# Fitting a minibinder to bacterial thioredoxin

The binder covers a patch of bacterial thioredoxin made mostly of loops, bordered by a strand and parts of helices. The patch offers hydrophobic side chains to lean on, exposed backbone to pair with, and some positive charge.

Target sequence: MPIADAIVTCPHCGAKNRLGTPPAGQVPVCGACKQPLPWLVEAKAGLSSELSASVPVLVDFWAEWCGPCRMVAPVLEEIARDYAGKIKIVKLNVDHHPLASSAYSVSSIPTLMLFKNGQPVDRIVGALPKGALLQRLMPHLSPKN

Starting binder: MLVIIDLKGKKVYVFQKGELIEIFRDVEELSEKNGRLFVRTKEGQAALFNTKDKDVKFKIIER

In silico complex, binder last:
Amino acid sequence: MPIADAIVTCPHCGAKNRLGTPPAGQVPVCGACKQPLPWLVEAKAGLSSELSASVPVLVDFWAEWCGPCRMVAPVLEEIARDYAGKIKIVKLNVDHHPLASSAYSVSSIPTLMLFKNGQPVDRIVGALPKGALLQRLMPHLSPKN
Amino acid sequence: MLVIIDLKGKKVYVFQKGELIEIFRDVEELSEKNGRLFVRTKEGQAALFNTKDKDVKFKIIER
């Protein structure tokens, strides 16, 4: 399946936007109001191409058979909205990308890995409520919008 | 990965390359099904560990 751009509704103005790959060093912005968009994508070609962002990249290693993984998805959507312009979130299905999970020694799911400048800076094992997850992430993030 | 299960203390310690990377505290559920170990804590932290992965070792301790 070729990579297709997701459609994202701008949380500031309501306009629908095609979420493409932004220019190097930049974050996706709304075409109508120019505010940053929630940046949450599925890894399609592997993980390494997703890690070169100017903001921290949070990778969610998950699988369809993982009950706790389903609890994380809505939390990540909220974080993507609340920290638009300040974080990139990548969902990586371990059954579709076994080499990526092996390369980062992911042996439990969900596992969340936070990257800065392409390097891992934290690893969180297991699903956490939003507040607890934010406590782990906040030292690495600029303040939310 | 080394997963140490402390039944009396209701904790699960997760080590990666000799480093402690996660502690599950106040474990309320610990069960194995279909090659997966499920751990859930009172605070809501939950994970599945692959028990068939040769790179994951499990130990149960009592203290």

All structures and outcomes here are computed, and none has been checked by experiment.

Residues numbered up to 63 belong to the binder, and higher numbers to the target. The binder's sixth strand runs along the target's loops, with Ala46, Leu48 and Asn50 making backbone hydrogen bonds to Ala127, Ile109 and Ser107. Each round alters the running best, initially the starting binder.

## Round 1: Val12→Leu, Gln16→Met, Arg36→Trp

Problem: Val12 has no steady target contact, Gln16 grazes Ser105, and Arg36 rests on Trp65. Say we engineer in Leu, Met and Trp respectively. Gain, loss or no real change in predicted binding?

Solution: A large loss. No reliable bound structure emerges, so the three changes cannot be told apart.

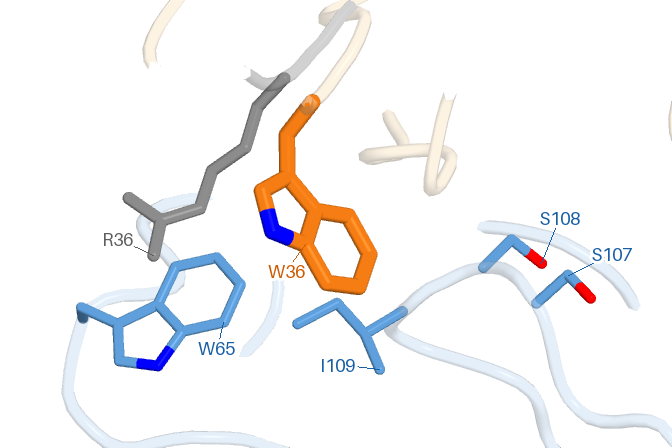
Arg36→Trp near Trp65 and Ile109, with the old side chain gray, the new one orange and target residues blue. Only one of the repeated predictions is pictured each time, with dashes for its possible hydrogen bonds; a bond that most other predictions lack is treated as absent in the text.

## Round 2: Phe49→Tyr, Asp53→Glu

Problem: Phe49 lies against Ser108 and Val125, and Asp53 hydrogen-bonds to Ser107. With Tyr49 and Glu53, is the binder predicted to bind more or less avidly?

Solution: Far less avidly, and its placement becomes uncertain. The added hydroxyl may fit poorly, or the longer acid may overshoot Ser107.

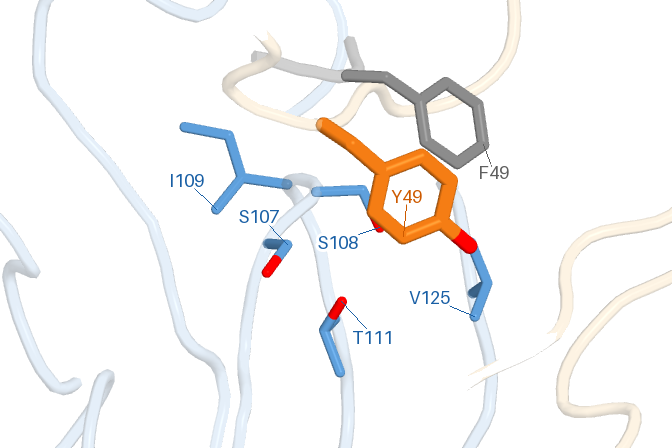
Phe49→Tyr near Ser108 and Val125, with the variant laid onto the earlier pose.

## Round 3: Gln16→Tyr, Arg36→Lys, Leu48→Met

Problem: Gln16 skims Ser105, Arg36 meets Trp65, and Leu48 nestles against Trp65, Cys66 and Pro68. Do Tyr16, Lys36 and Met48 make a better predicted binder?

Solution: No, a much worse one, with no dependable pose. Two changes border Trp65, so disturbed packing there is one possibility.

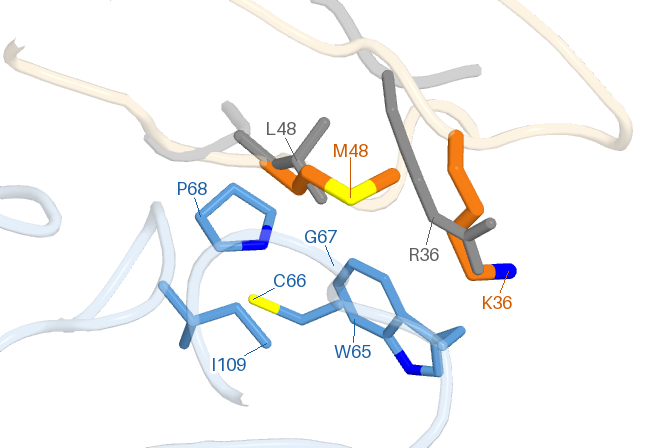
Leu48→Met and Arg36→Lys beside Trp65, Cys66 and Pro68.

## Round 4: Lys17→Arg, Phe49→Gln

Problem: Lys17 brushes Ser105, while Phe49 covers Ser108 and Val125. Is predicted binding impaired by Arg17 and Gln49?

Solution: Yes, severely, and the binder shifts. Arg17 finds no steady partner. Gln49 now lies against Val94, Ser107 and Ile109 and bonds to the backbone of Val106 and Ser107. Glu22 leaves Val125 and Arg136 for Ser107 and Ser108. The phenyl ring probably helps hold the original alignment.

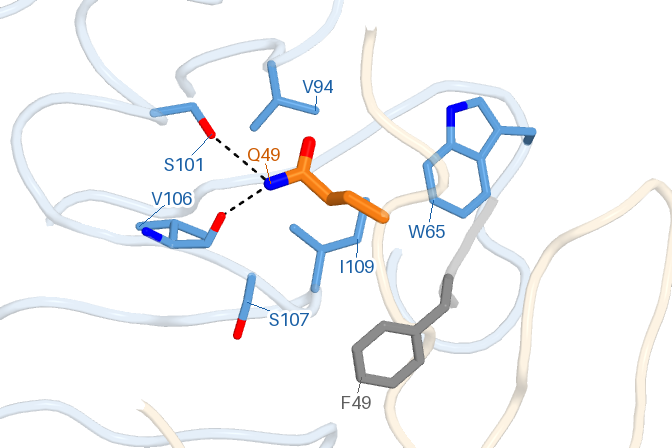
Phe49→Gln near Val94, Val106, Ser107 and Ile109, with the old binder laid onto the new pose.

## Round 5: Ala46→Thr, Leu48→Ala

Problem: Ala46 and Leu48 both touch Pro68 and pair with target backbone, and Leu48 also reaches Trp65 and Cys66. Do Thr46 and Ala48 improve the modelled fit?

Solution: No, predicted binding worsens sharply, leaving no trustworthy pose. Alanine removes hydrophobic bulk, while branched threonine may crowd the backbone pairing.

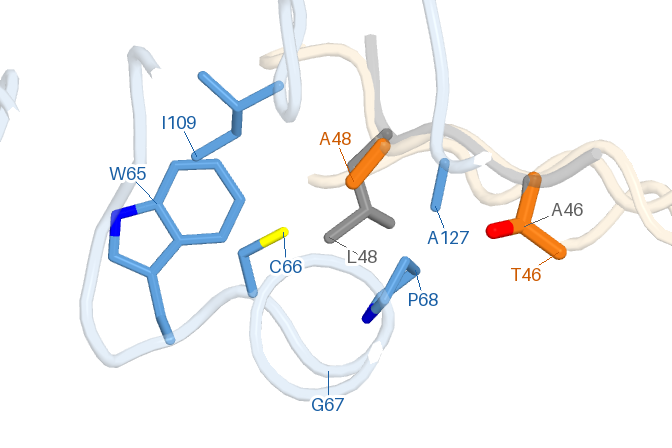
Leu48→Ala and Ala46→Thr near Trp65, Pro68, Ile109 and Ala127.

## Round 6: Met1→Asn, Arg36→His, Gln45→Tyr

Problem: Met1 touches Ser107 and Arg36 touches Trp65. Gln45 leans on Leu128 and hydrogen-bonds to Val125's backbone. With Asn1, His36 and Tyr45, is the binder expected to hold on differently?

Solution: Yes, it loses much of its hold. Asn1 bonds to Ser107 while Asp53 lets go of it. His36 stays on Trp65, and Tyr45 covers Leu128 and Pro129 without the Val125 bond. These modest trades don't clearly explain so large a drop.

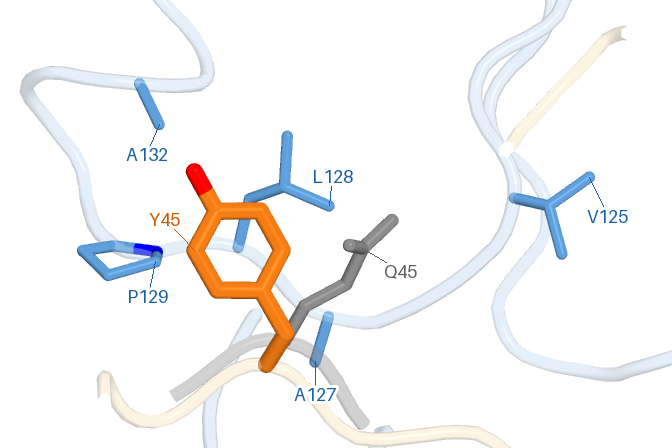
Gln45→Tyr beside Val125, Leu128 and Pro129.

## Round 7: Glu22→Arg

Problem: Glu22 rests on Val125, hydrogen-bonds to its backbone and forms a salt bridge with Arg136. Say we put Arg there. Predicted gain, loss or no real change?

Solution: A large loss. Arg22 still bonds to Val125's backbone, but the packing and salt bridge vanish, as does Gln45's bond to Val125. Replacing an acid with a positive charge near Arg136 is the likely cause.

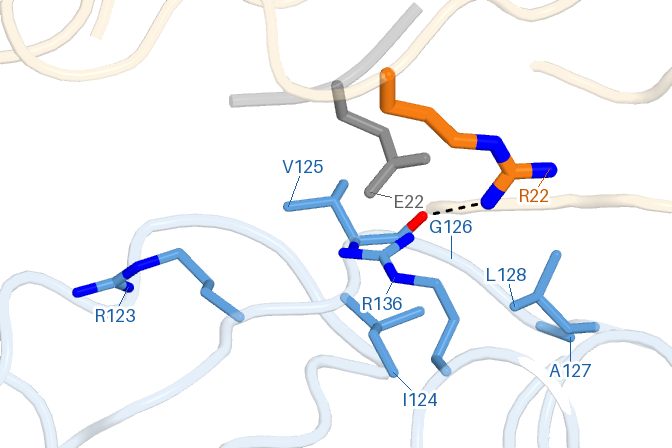
Glu22→Arg near Val125 and Arg136.

## Round 8: Lys17→Glu, Arg36→Trp, Asn50→Ser

Problem: Lys17 just reaches Ser105, Arg36 lies on Trp65, and Asn50 pairs with Ser107's backbone. Should Glu17, Trp36 and Ser50 bind more or less avidly in the prediction?

Solution: More avidly, and this becomes the running best. Trp36 spans Trp65 and Ile109, and Leu48 also settles onto Ile109. Ser50 keeps the pairing, Glu17 has no steady contact, and Gln45 loses its Val125 bond. The broad indole plausibly fills out a hydrophobic cluster, though no change is isolated. Round 1 also had Trp36, which casts suspicion on its companions there.

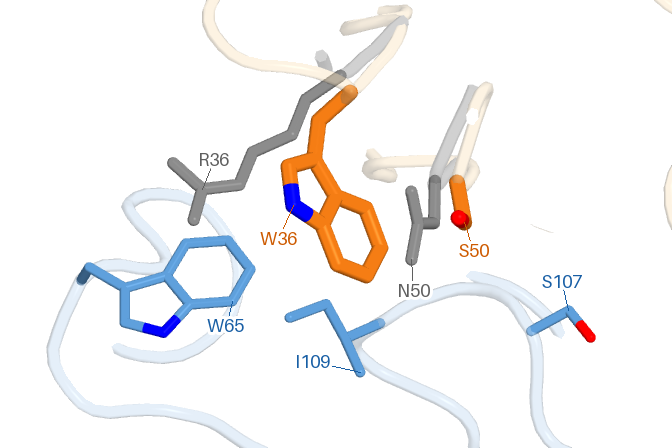
Arg36→Trp and Asn50→Ser near Trp65, Ser107 and Ile109.

## Round 9: Val14→Tyr, Trp36→Phe

Problem: Val14 has no steady target partner, and Trp36 bridges Trp65 and Ile109. Do Tyr14 and Phe36 make a better predicted binder?

Solution: No, a far worse one, although Tyr14 gains contact with Ser107 and Val125. Phe36 reaches only Trp65, Leu48 stops packing against Ile109, and Asp53 releases Ser107. The smaller ring may loosen the cluster, or Tyr14 may intrude.

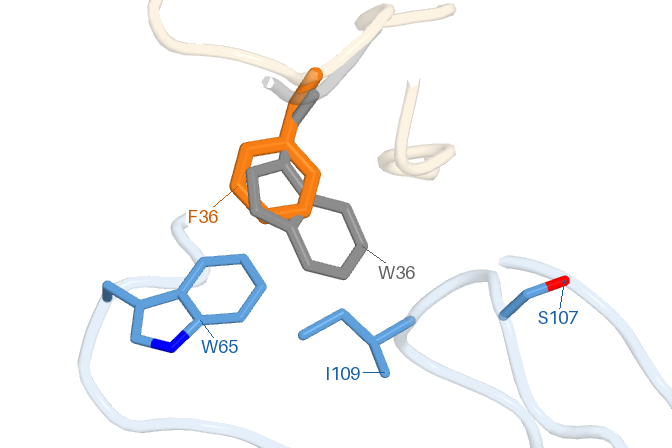
Trp36→Phe near Trp65 and Ile109.

## Round 10: Glu22→His, Phe49→Tyr

Problem: Glu22 engages Val125 and Arg136, and Phe49 sits on Ser108 and Val125. Is predicted binding impaired by His22 and Tyr49?

Solution: Yes, badly, and no convincing pose remains. Histidine gives up the negative charge, and Tyr49 again appears in a losing variant. Either could be responsible.

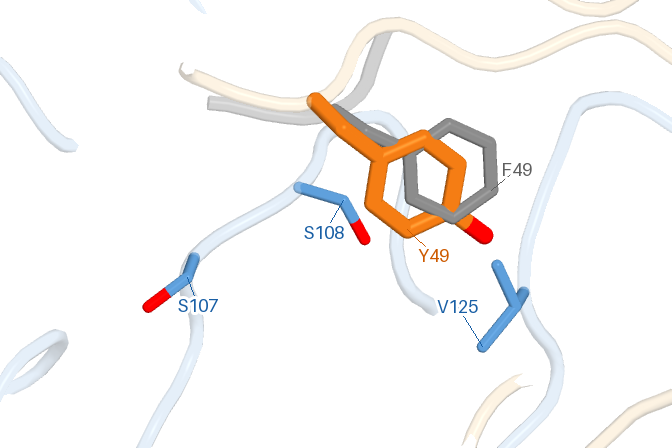
Phe49→Tyr beside Ser107, Ser108 and Val125.

## Round 11: Gln16→Arg, Ile21→Val, Leu48→Val

Problem: In the running best, Gln16 and Ile21 lean on Arg123, and Leu48 touches Trp65, Cys66, Pro68 and Ile109. Do Arg16, Val21 and Val48 improve the modelled complementarity?

Solution: No, predicted binding worsens greatly. Arg16 bonds to Ser105's backbone but brings positive charge close to Arg123. Val21 loses Arg123, Val48 misses Cys66 and Pro68, and Trp36 slips off Ile109. Repulsion and thinner packing probably both contribute.

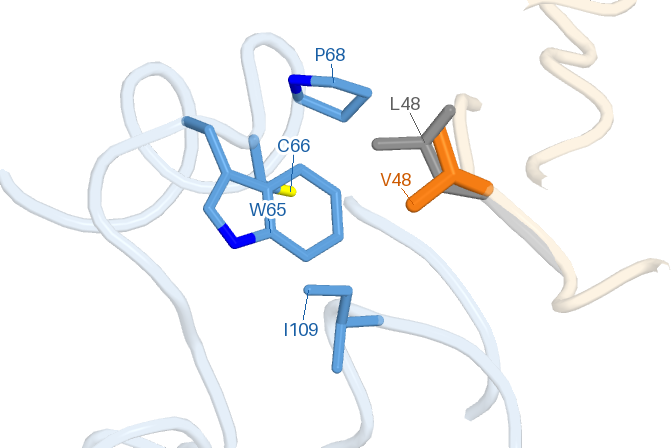
Leu48→Val near Trp65, Cys66, Pro68 and Ile109.

## Round 12: Gln16→Phe

Problem: Gln16 rests against Arg123. If we swap in Phe, is the binder expected to hold on differently?

Solution: Yes, it holds on better and becomes the running best. Phe16 contacts both Ser105 and Arg123. An aromatic face suits arginine's flat, charged tip, which may explain the gain. The similar Tyr16 lost in round 3, but alongside two other changes.

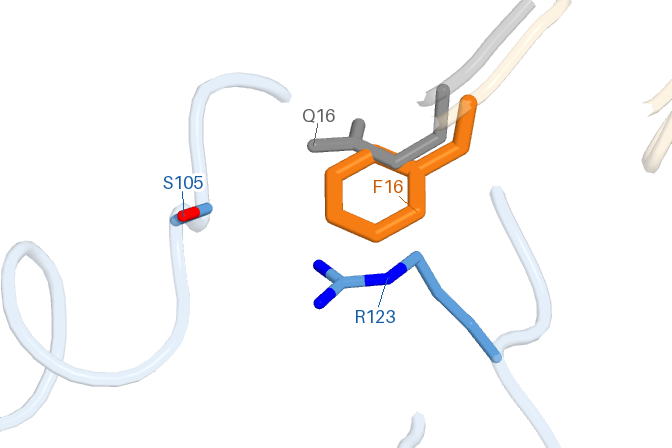
Gln16→Phe beside Ser105 and Arg123.

## Round 13: Glu22→Asn, Glu43→Lys, Leu48→Glu

Problem: Glu22 holds Val125 and Arg136, Glu43 grazes Pro129, and Leu48 now packs against Cys66 and Ile109. Say we introduce Asn22, Lys43 and Glu48. Predicted gain, loss or no real change?

Solution: A large loss, with no reliable pose. Asn22 cannot make the salt bridge and Glu48 puts a charge into hydrophobic surroundings, both plausible causes.

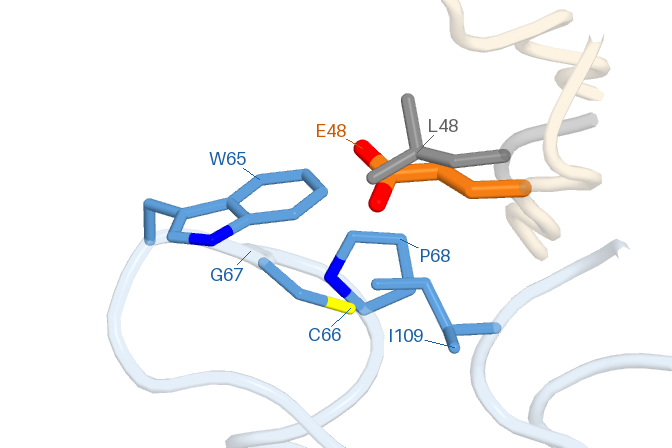
Leu48→Glu near Trp65, Cys66 and Ile109, with the variant laid onto the earlier pose.

## Round 14: Gly44→Asp

Problem: Gly44 makes only glancing contact with Ala127. Is the Asp44 variant predicted to bind more or less avidly?

Solution: About equally, so the running best keeps glycine. Asp44 just brushes Met71 and Ala127, apparently too peripheral to matter much.

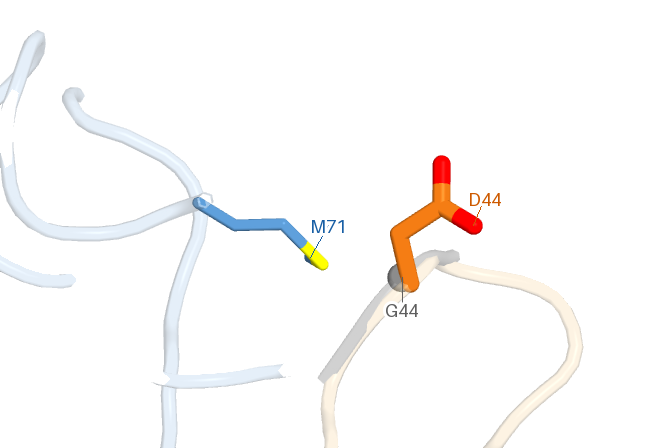
Gly44→Asp near Met71.

## Round 15: Trp36→Ile, Glu43→Ser, Ala47→Tyr

Problem: Trp36 lies on Trp65 and Glu43 skims Pro129. Ala47 lightly touches Pro68, Ile109, Pro110, Val125 and Gly126. Do Ile36, Ser43 and Tyr47 make a better predicted binder?

Solution: No, a much worse one that cannot be placed with confidence. Ala47's enclosed site probably has no room for tyrosine, and losing the indole may add to the damage.

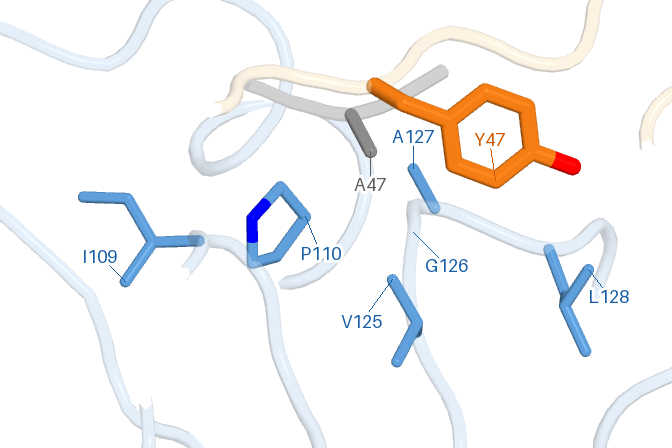
Ala47→Tyr among Ile109, Pro110, Val125 and Gly126.

## Round 16: Ser50→Asn, Glu62→Gly

Problem: Ser50 pairs with Ser107's backbone, and Glu62 has no steady target contact. Is predicted binding impaired by Asn50 and Gly62?

Solution: Not at all; it is enhanced, and both changes are kept. Asn50, the starting residue, makes the same backbone bond, and Gly62 has no steady partner. The contacts don't explain the gain.

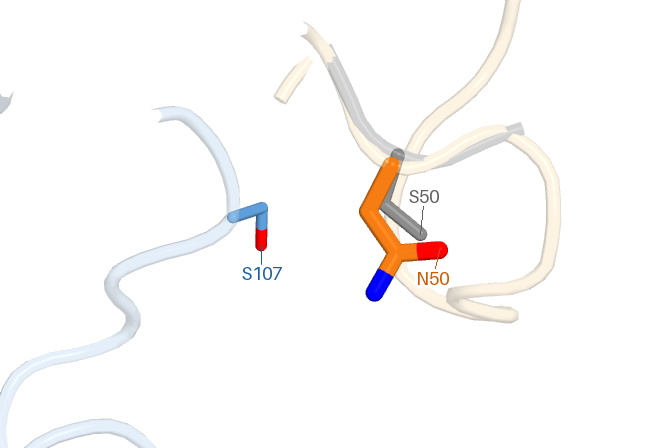
Ser50→Asn beside Ser107.

## What the predictions favor

The overall best is the round 16 design, which carries Gln16→Phe, Lys17→Glu, Arg36→Trp and Glu62→Gly. Its interface is confidently modelled, and its predicted binding is far better than the starting binder's.

Final binder: MLVIIDLKGKKVYVFFEGELIEIFRDVEELSEKNGWLFVRTKEGQAALFNTKDKDVKFKIIGR

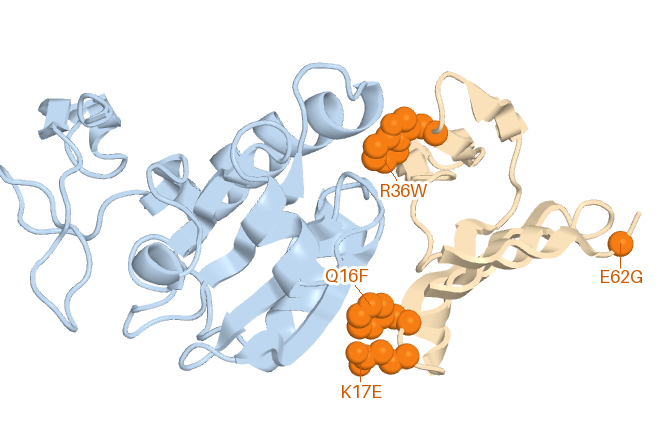
The final complex, with the target pale blue, the binder pale orange and side chains that differ from the start as orange spheres.

The predictions favor a strand whose positions 46, 48 and 50 pair with the backbone of Ala127, Ile109 and Ser107. Hydrophobic side chains surround it: Trp36 and Leu48 on Trp65 and Ile109, Phe38 and Ala46 on Pro68, and Phe24 and Phe49 on Val125. The target's arginines are best met by an acid at 22 for Arg136, and by Phe16 and Ile21 for Arg123.

Avoid positive charge facing those arginines, bulk at 46 or 47, smaller or charged residues at 48, and polar groups at 49. Only Glu22→Arg, Gln16→Phe and Gly44→Asp were tried alone, so the remaining preferences are inferences from grouped changes and modelled contacts.